User: Here is the target, HemK methyltransferase family member 1 from Boreoeutheria: MSGSRAGCCFSGLVGGSGSAPPPRQELVEWVLEEVAPRPHAVGAQGGPLILEVGCGSGAISLSLLSQLPQSRVIAVDKGEASICLTRENAQRLRLQDRIWIVPLDVTLEGSWAHLLSWGPMDLVVSNPPYVFHQDMEQLAPEILSYEDPAALDGGEKGMDIITHILALAPRLLKDSGSIFLEVDPRHPELVGGWLQSRPDLSLHLVAVRKDFCGRPRFLHIRRSGPQRGCPVHAWPGPQPARVPG

And here is the starting nanobody: EVQLVESGGGLVQPGGSLRLSCAASGRTSSINFMGWYRQAPGKGRELVAGIFVRMGLPGYADSVKGRFTISRDNAKNTLYLQMNSLRPEDTAVYYCAFASSGEYGDFEDDIDYWGQGTLVTVSS

This is the structural model for those sequences.
């Protein structure tokens, strides 16, 4: 019974997890609810192209690949150990032909060049590390400690990764593409406010979900459909019957 | 060992089209990435378009999206780049590039095989 693998969402490595894996399983389930009932409804031939930022062990990516047989994943992480572990897990599960695993730090300027060439994506998924220094506390209810000055510095690490993803997502995502994030319970307000300060990104917070403990832990953000008068890419949203001339 | 030979370059007017071909010989069964790079005078090489063969995932530089299309003919072991709506800034030597791996962040360093290049000149 070795396994402290209980924290790993794809848990298929070792006889499955008997215990509910924590938030990563719920994130995967939400993505599946939004995509699986209509695997071809987005016009993709064969299923969604998914970017995972911060892939860790590959748990989210490999679970999505297993449950969406037509999906393809680009999985990025800056950690060499994470890249190696994800690669090993993909091979063990025989999913390696549908995942591209890329060492990449999304906070570095120019690093997104690799990702911009391979879009547009249907989805972006991430469970970014938060900068929860211990000043979040060990445990204080995160909302009750929202006076935390670190949350107001706007650039603390948890928000740094989130805002990098959101700032680049409009260039990575198809029109009406989605971003699913697992976050700290204080992030929904911060992200909502930040998105309001950046209307240029054409992103909006669609929904917030709670984990099974009742805490707001998951965000669904969508890129707006076609914008009238947008000089760059004012392509209307999907019109399945129309071939633009 | 794989050998790559490009063809199809030439002089073309802005707005015109060209189709580049890259004929591959040798054992290509281990190749996972196939792509086109270009190098304008005085510049470094840049990725123009690529495809991860096993995933079936094509990629394009922003500057060519919507104008260029990468494709393969497995029966002829040939990679193509269809270039439409050409612009003067597309002037460059275009190189075919194959790699067994694509998991590194800098694809150029991961390329195992390069062609000799074919010149494309777009001039009004």
């Amino acid at each position: 019974m070795s396994g402290s693998r209980a924290g790993c969402c794809f848990s298929g490595l070792v006889g499955g997890s008997g215990s509910a894996p924590p938030p990563r399983q719920e994130l995967v389930e939400w993505v599946l609810e939004e995509v699986a009932p209509r695997p071809h409804a987005v016009g993709a031939q064969g299923g969604p192209l998914i970017l995972e930022v911060g892939c860790g062990s590959g748990a989210i990516s490999l679970s999505l690949l297993s449950q969406l047989p037509q999906s393809r994943v680009i999985a990025v992480d800056k950690g060499e150990a994470s890249i190696c572990l994800t690669r090993e897990n993909a091979q063990r599960l025989r999913l390696q032909d549908r995942i591209w695993i890329v060492p990449l730090d999304v906070t570095l300027e120019g690093s997104w060049a690799h990702l911009l060439s391979w879009g547009p994506m249907d989805l972006v998924v991430s469970n970014p590390p938060y900068v929860f220094h211990q000043d979040m506390e060990q445990l204080a209810p995160e909302i009750l400690s929202y006076e935390d000055p670190a949350a107001l510095d706007g650039g603390e690490k948890g928000m740094d990764i989130i805002t990098h993803i959101l700032a680049l997502a409009p260039r990575l995502l198809k029109d009406s593409g989605s971003i699913f994030l697992e976050v700290d319970p204080r992030h929904p307000e911060l992200v909502g406010g930040w998105l309001q300060s950046r209307p240029d990104l054409s992103l909006h917070l669609v929904a917030v979900r709670k984990d099974f403990c009742g805490r707001p832990r998951f965000l669904h953000i969508r890129r707006s459909g076609p914008q009238r008068g947008c000089p760059v890419h004012a392509w209307p949203g999907p019109q399945p019957a129309r071939v633009p001339g | 060992e794989v050998q790559l030979v490009e063809s199809g370059g030439g002089l073309v007017q802005p707005g015109g089209s060209l189709r580049l071909s890259c004929a591959a010989s040798g054992r290509t069964s281990s190749i996972n990435f196939m792509g086109w790079y270009r190098q304008a005078p005085g510049k470094g090489r840049e990725l123009v378009a690529g495809i991860f063969v096993r995933m079936g995932l094509p990629g394009y530089a922003d500057s060519v999206k919507g104008r260029f299309t990468i494709s393969r003919d497995n029966a002829k072991n040939t990679l193509y780049l269809q270039m439409n709506s050409l612009r003067p800034e597309d002037t460059a030597v275009y190189y075919c590039a194959f790699a067994s791996s694509g998991e590194y962040g800098d694809f150029e360093d991961d390329i195992d095989y390069w062609g000799q290049g074919t010149l494309v000149t777009v001039s009004s």

Where do they meet?

Reply: The site centers on the target's Trp100, in a strand, and Trp118, in a helix. Nanobody residues are numbered sequentially, without an antibody scheme. Its Phe33 in CDR1, Phe52 and Leu57 in CDR2, and Phe107 in CDR3 gather around Trp118. Framework residues Tyr60 and Lys65 hydrogen-bond to the backbone of target Ser117 and Leu116, respectively, and CDR3's Glu103 forms a salt bridge with target Arg87. All structures and outcomes here are computed, and none has been checked by experiment.

User: Taking the starting design as the reference, what does Asp106Leu in the binder's CDR3 do?

Reply: Asp106 only grazes target His114, yet the edit is predicted to be strongly deleterious. The variant has no reliable docked position. So faint a contact explains little, though this spot may need a polar side chain.

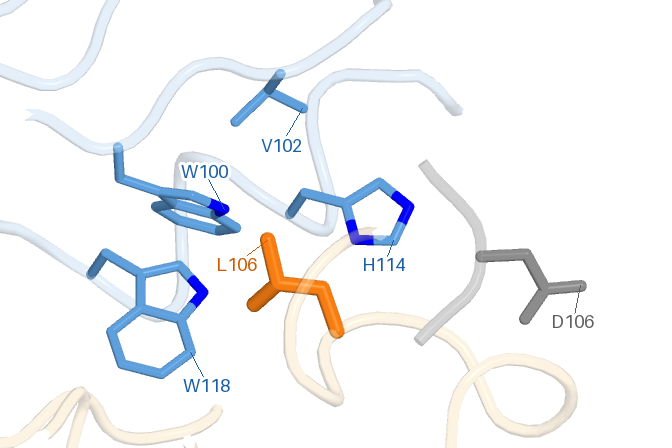
Asp106Leu near target His114 and Trp118, with the old side chain gray, the new one orange and target residues blue. These views use one predicted model apiece and draw its polar contacts as dashes; only those that persist from model to model count as bonds in the text.

User: And its neighbor, with Phe107Ile?

Reply: Phe107 rests against target Trp118. Isoleucine is predicted to diminish binding sharply, leaving the pose uncertain. A short, branched side chain probably cannot replace the broad contact between aromatic rings.

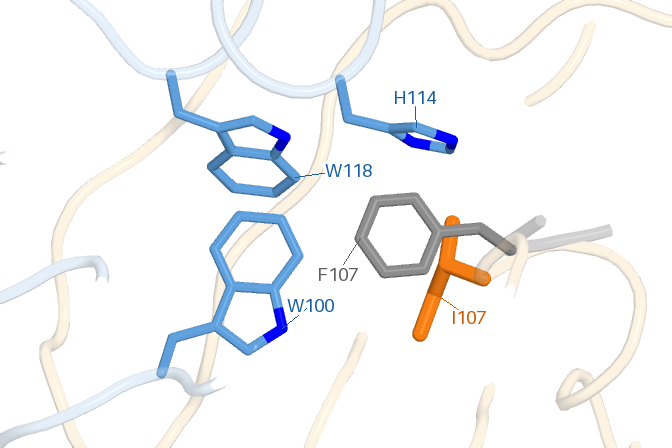
Phe107Ile with target Trp100, His114 and Trp118.

User: What about Met55Asn in CDR2?

Reply: Met55 lies along target Arg98, Ile99 and Trp100. This edit is predicted to be highly deleterious, and no convincing complex emerges. Asparagine is shorter and polar, so it likely lacks the reach and flexibility to follow that surface.

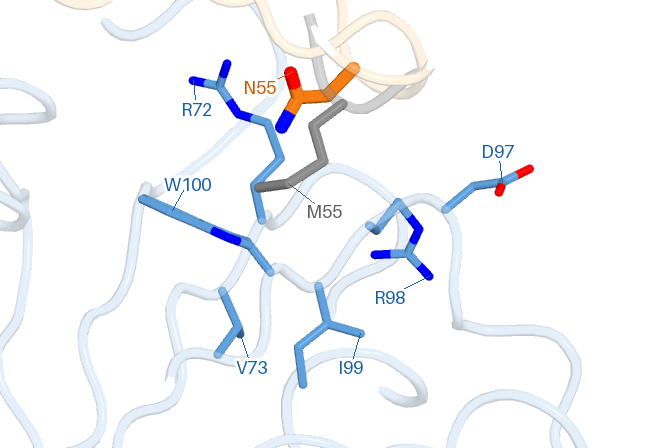
Met55Asn beside target Arg98, Ile99 and Trp100.

User: How does Ile51Arg fare, also in CDR2?

Reply: Ile51 just brushes target Trp118. Arginine is predicted to diminish binding greatly, with no dependable pose. This position usually faces the nanobody's core, so a charge may disturb the loop's support.

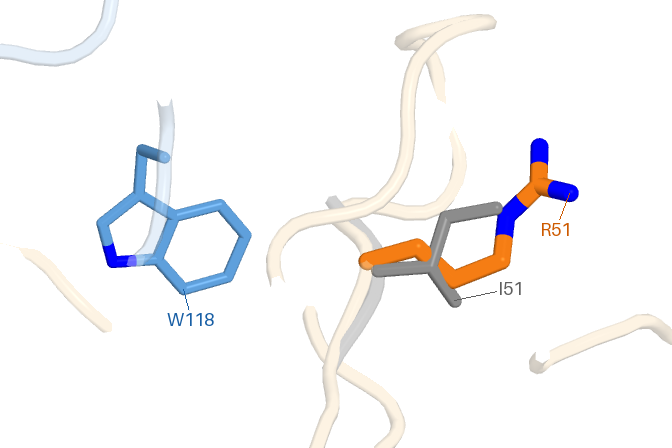
Ile51Arg and target Trp118.

User: What if position 55 stays hydrophobic, with Met55Leu?

Reply: The methionine again starts against target Arg98, Ile99 and Trp100. Leucine, too, is predicted to be strongly deleterious, and the docking becomes unreliable. Hydrophobicity alone seems insufficient, and methionine's unbranched shape may matter.

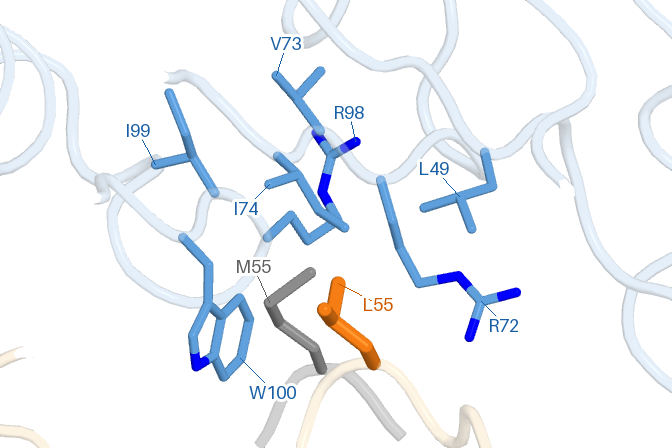
Met55Leu among target Arg72, Arg98, Ile99 and Trp100.

User: What happens with Phe52Pro?

Reply: Phe52 touches both target tryptophans. Proline is predicted to diminish binding severely, and the binder cannot be placed with confidence. It offers less surface and restricts the backbone, which could distort CDR2.

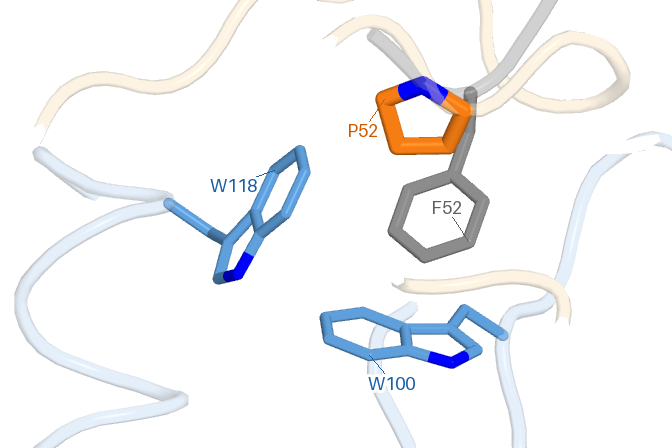
Phe52Pro with target Trp100 and Trp118.

User: And Leu57Trp, further along that loop?

Reply: Leu57 nestles against target Leu49, Ile74 and Trp118. The edit is predicted to be markedly deleterious, yielding no trustworthy pose. The patch is hydrophobic, but tryptophan is probably too bulky for it.

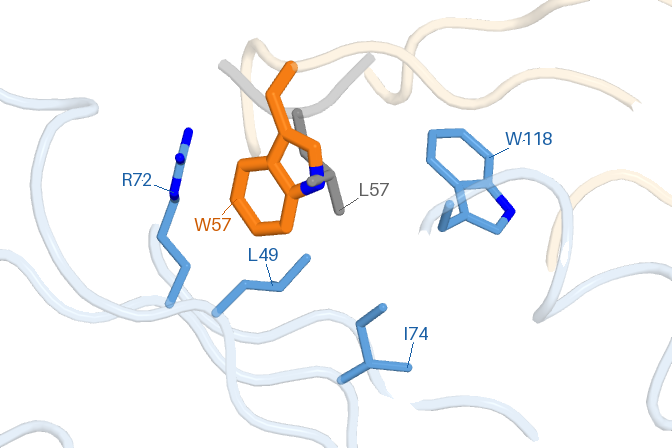
Leu57Trp with target Leu49, Ile74 and Trp118.

User: What does Gly56Asp do next door?

Reply: Gly56 makes a backbone hydrogen bond to target Arg72. Aspartate is predicted to boost binding greatly, and this variant becomes the reference. The bond persists, while binder Asp106 gains a hydrogen bond to target His114. A negative charge near Arg72 or a less flexible loop might help, but no new salt bridge appears, so the contacts only partly explain the gain.

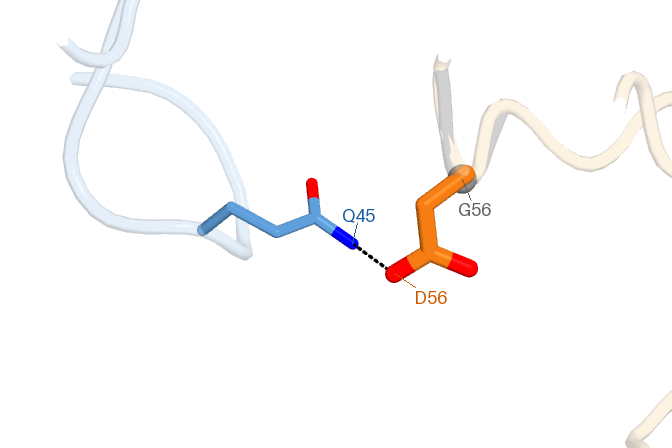
Gly56Asp with target Gln45.

User: With Asp56 in place, how does Met55Leu behave?

Reply: Here Met55 lies against target Arg98, Ile99 and Trp100 and shares a backbone hydrogen bond with Asp97. Leucine is again predicted to be strongly deleterious. It keeps that packing and adds contact with target Arg72, but its backbone bond goes to Arg72 instead of Asp97. The branched side chain may shift the loop into a poorer fit.

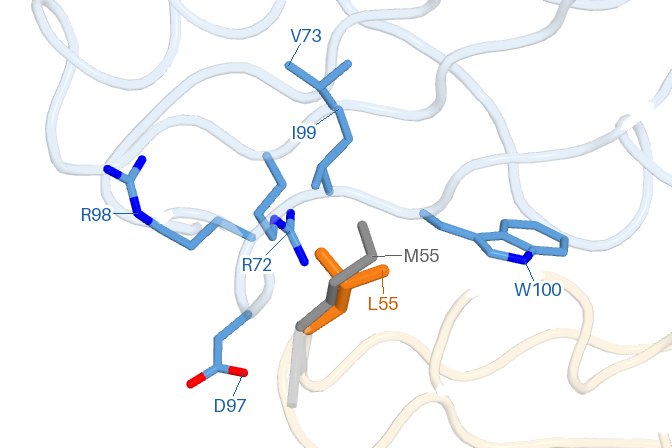
Met55Leu with target Arg72, Asp97 and Trp100.

User: What about two CDR2 edits together, Phe52Leu and Gly59Leu?

Reply: Phe52 contacts target Trp100 and Trp118, while Gly59 skims Ser117 and Trp118. The pair is predicted to diminish binding steeply, with no credible pose. A side chain at 59 could crowd the backbone pairing between binder Tyr60 and target Ser117, though this variant cannot separate the edits.

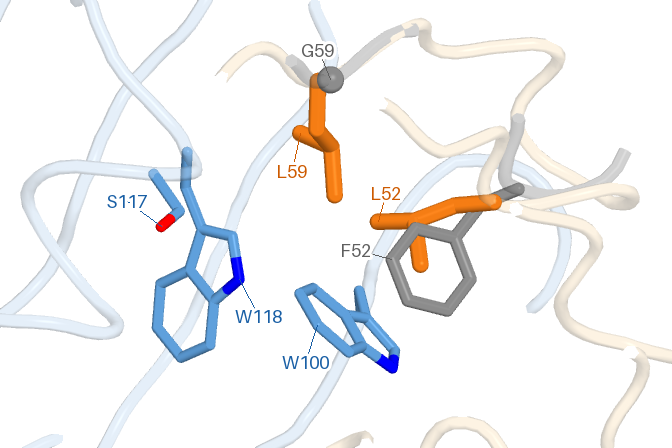
Phe52Leu and Gly59Leu with target Trp100, Ser117 and Trp118.

User: And Phe52Leu paired with Gly105Ala in CDR3?

Reply: Phe52 starts against the same tryptophans, and Gly105 has no consistent target contact. Together the edits are predicted to be beneficial, so both enter the reference. Leu52 still touches both rings, and Ala105 makes no lasting contact. Binder Gly102 gains a backbone hydrogen bond to target Trp100, and binder Glu103 meets target Pro103. Alanine may steady CDR3, but neither edit can be credited alone. Since Leu52 is tolerated here, Gly59Leu is the likelier cause of the previous loss.

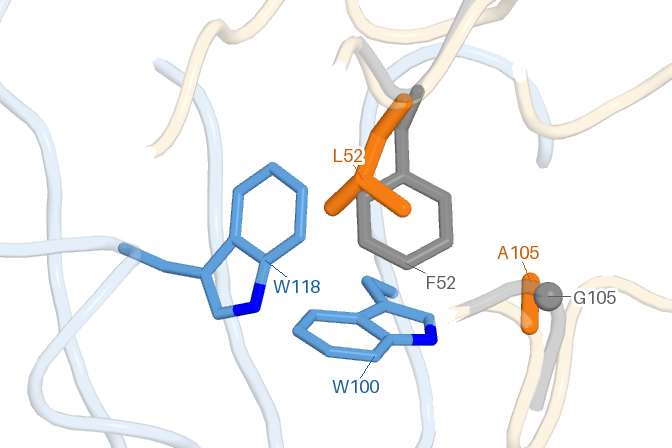
Phe52Leu and Gly105Ala with target Trp100 and Trp118.

User: What comes of Leu52Ile with Arg54Phe?

Reply: Leu52 contacts both tryptophans, and Arg54, also in CDR2, lies against target Asp97. This combination is predicted to diminish binding. Ile52 keeps both contacts, Phe54 touches Asp97 and Trp100, and binder Leu57 gains contact with target Ile74. Despite the added packing, losing a positive charge beside Asp97 may be costly, or isoleucine's branching may fit less well.

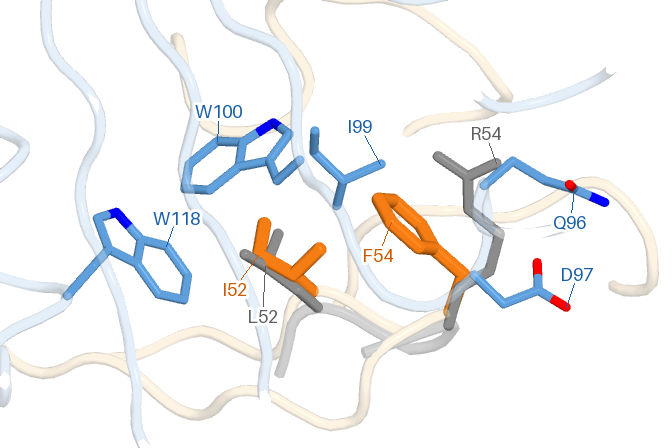
Leu52Ile and Arg54Phe with target Asp97, Trp100 and Trp118.

User: And Arg54Leu with Leu57Phe?

Reply: In the reference, Arg54 meets target Asp97, and Leu57 sits against Leu49 and Trp118. These edits are predicted to be severely deleterious, leaving no reliable pose. Either could be responsible, since one removes the charge beside Asp97 and the other again puts an aromatic ring at 57.

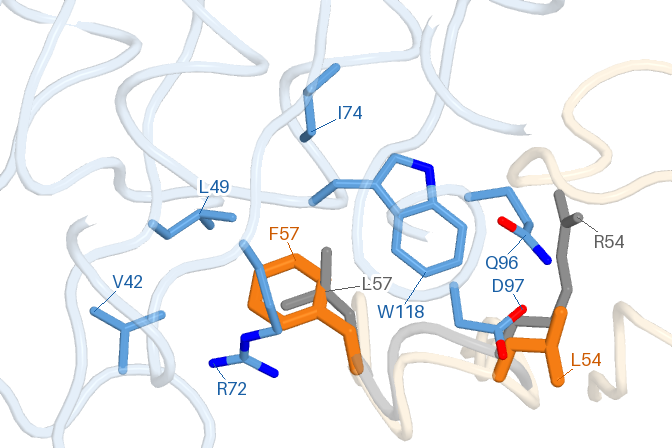
Arg54Leu and Leu57Phe with target Leu49, Asp97 and Trp118.

User: Back in CDR3, what does Asp106Thr do?

Reply: Asp106 now touches and hydrogen-bonds to target His114 and Trp118. Threonine is predicted to be deleterious. It lies against Trp100 and Trp118 without those bonds. Binder Gly102 also loses its bond to Trp100, and binder Glu103 leaves target Pro103. Given the leucine result too, aspartate's charge or shape may help position the loop, beyond simply being polar.

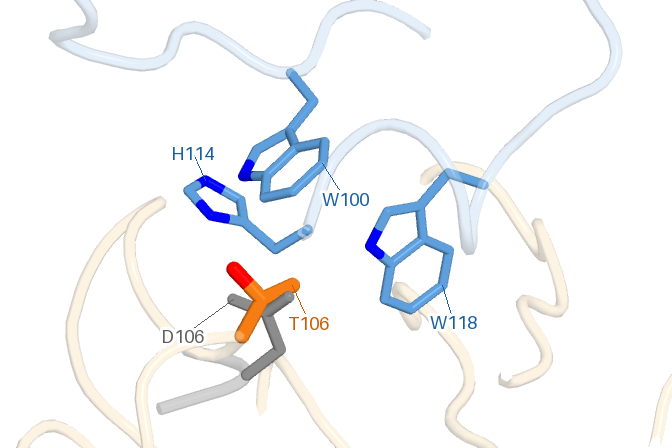
Asp106Thr with target Trp100, His114 and Trp118.

User: How about Gly102Asn in the same loop?

Reply: Gly102 holds target Trp100 through a backbone hydrogen bond. Asparagine is predicted to boost binding and joins the reference. It keeps the bond and adds packing against Trp100. Binder Glu103 trades target Pro103 for packing and a backbone hydrogen bond with Arg87, and binder Met55 gains a backbone bond to target Arg72. Asp106 loses both its hydrogen bonds, so those appear dispensable. The added contact and resettled loops probably outweigh that loss.

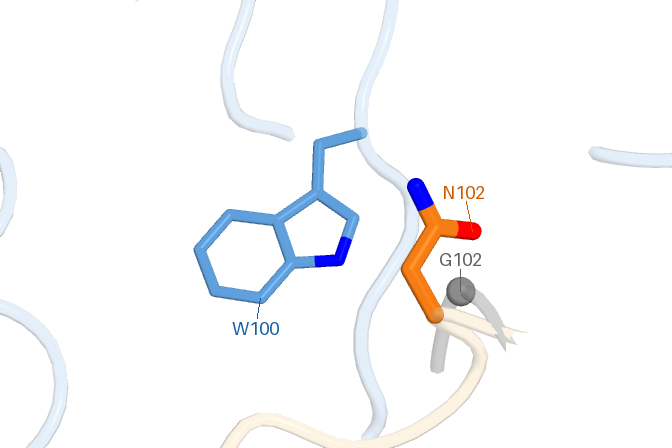
Gly102Asn with target Trp100.

User: What does Ala105Lys do?

Reply: Ala105 now rests against target His114. Lysine is predicted to diminish binding, and it finds no steady partner. Binder Tyr104 gains contact with target Trp100 and Val102 and a hydrogen bond to His114, but binder Glu103 loses its packing and backbone bond with Arg87. The long, charged side chain seems to rearrange CDR3 unfavorably.

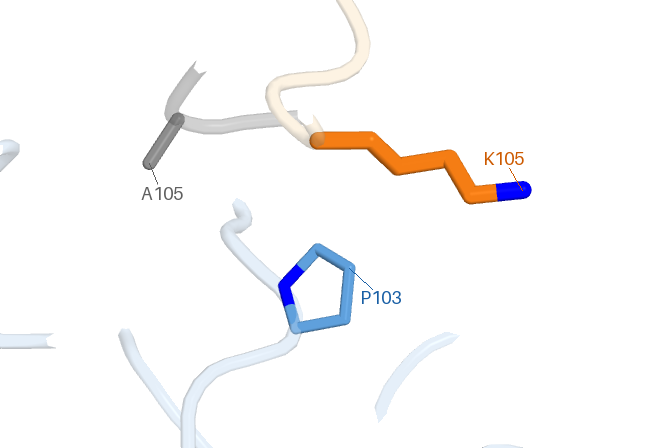
Ala105Lys with target Pro103.

User: Which design comes out best overall, and what does this target want?

Reply: The best carries Phe52Leu, Gly56Asp, Gly102Asn and Gly105Ala: EVQLVESGGGLVQPGGSLRLSCAASGRTSSINFMGWYRQAPGKGRELVAGILVRMDLPGYADSVKGRFTISRDNAKNTLYLQMNSLRPEDTAVYYCAFASSNEYADFEDDIDYWGQGTLVTVSS

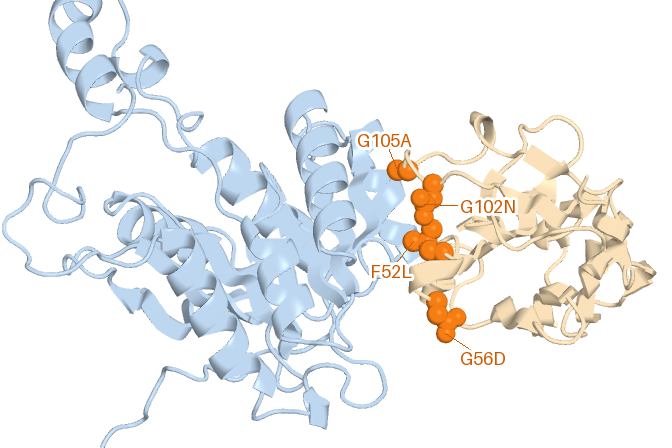
The final complex, target pale blue and binder pale orange, with side chains that differ from the start as orange spheres.

Its modelled interface is confident, and it is predicted to bind far better than the start.

The predictions favor closely fitted hydrophobic side chains around the target's two tryptophans: an aromatic ring at binder position 107, flexible methionine at 55, and leucine at 57 and, alongside Ala105, at 52. Binder Phe33, Tyr60 and Lys65 keep their contacts but were never varied.

Around that center, they favor aspartate at 56 near target Arg72, asparagine at 102 against Trp100, and a small residue at 105 with aspartate at 106 beside His114. Binder Arg54 and Glu103 form salt bridges with target Asp97 and Arg87, though neither was edited alone.

They disfavor arginine at 51, proline at 52, asparagine or leucine at 55, tryptophan at 57, lysine at 105, leucine or threonine at 106, and isoleucine at 107. Paired edits also argue, less firmly, against hydrophobic replacements at 54, phenylalanine at 57 and bulk at 59.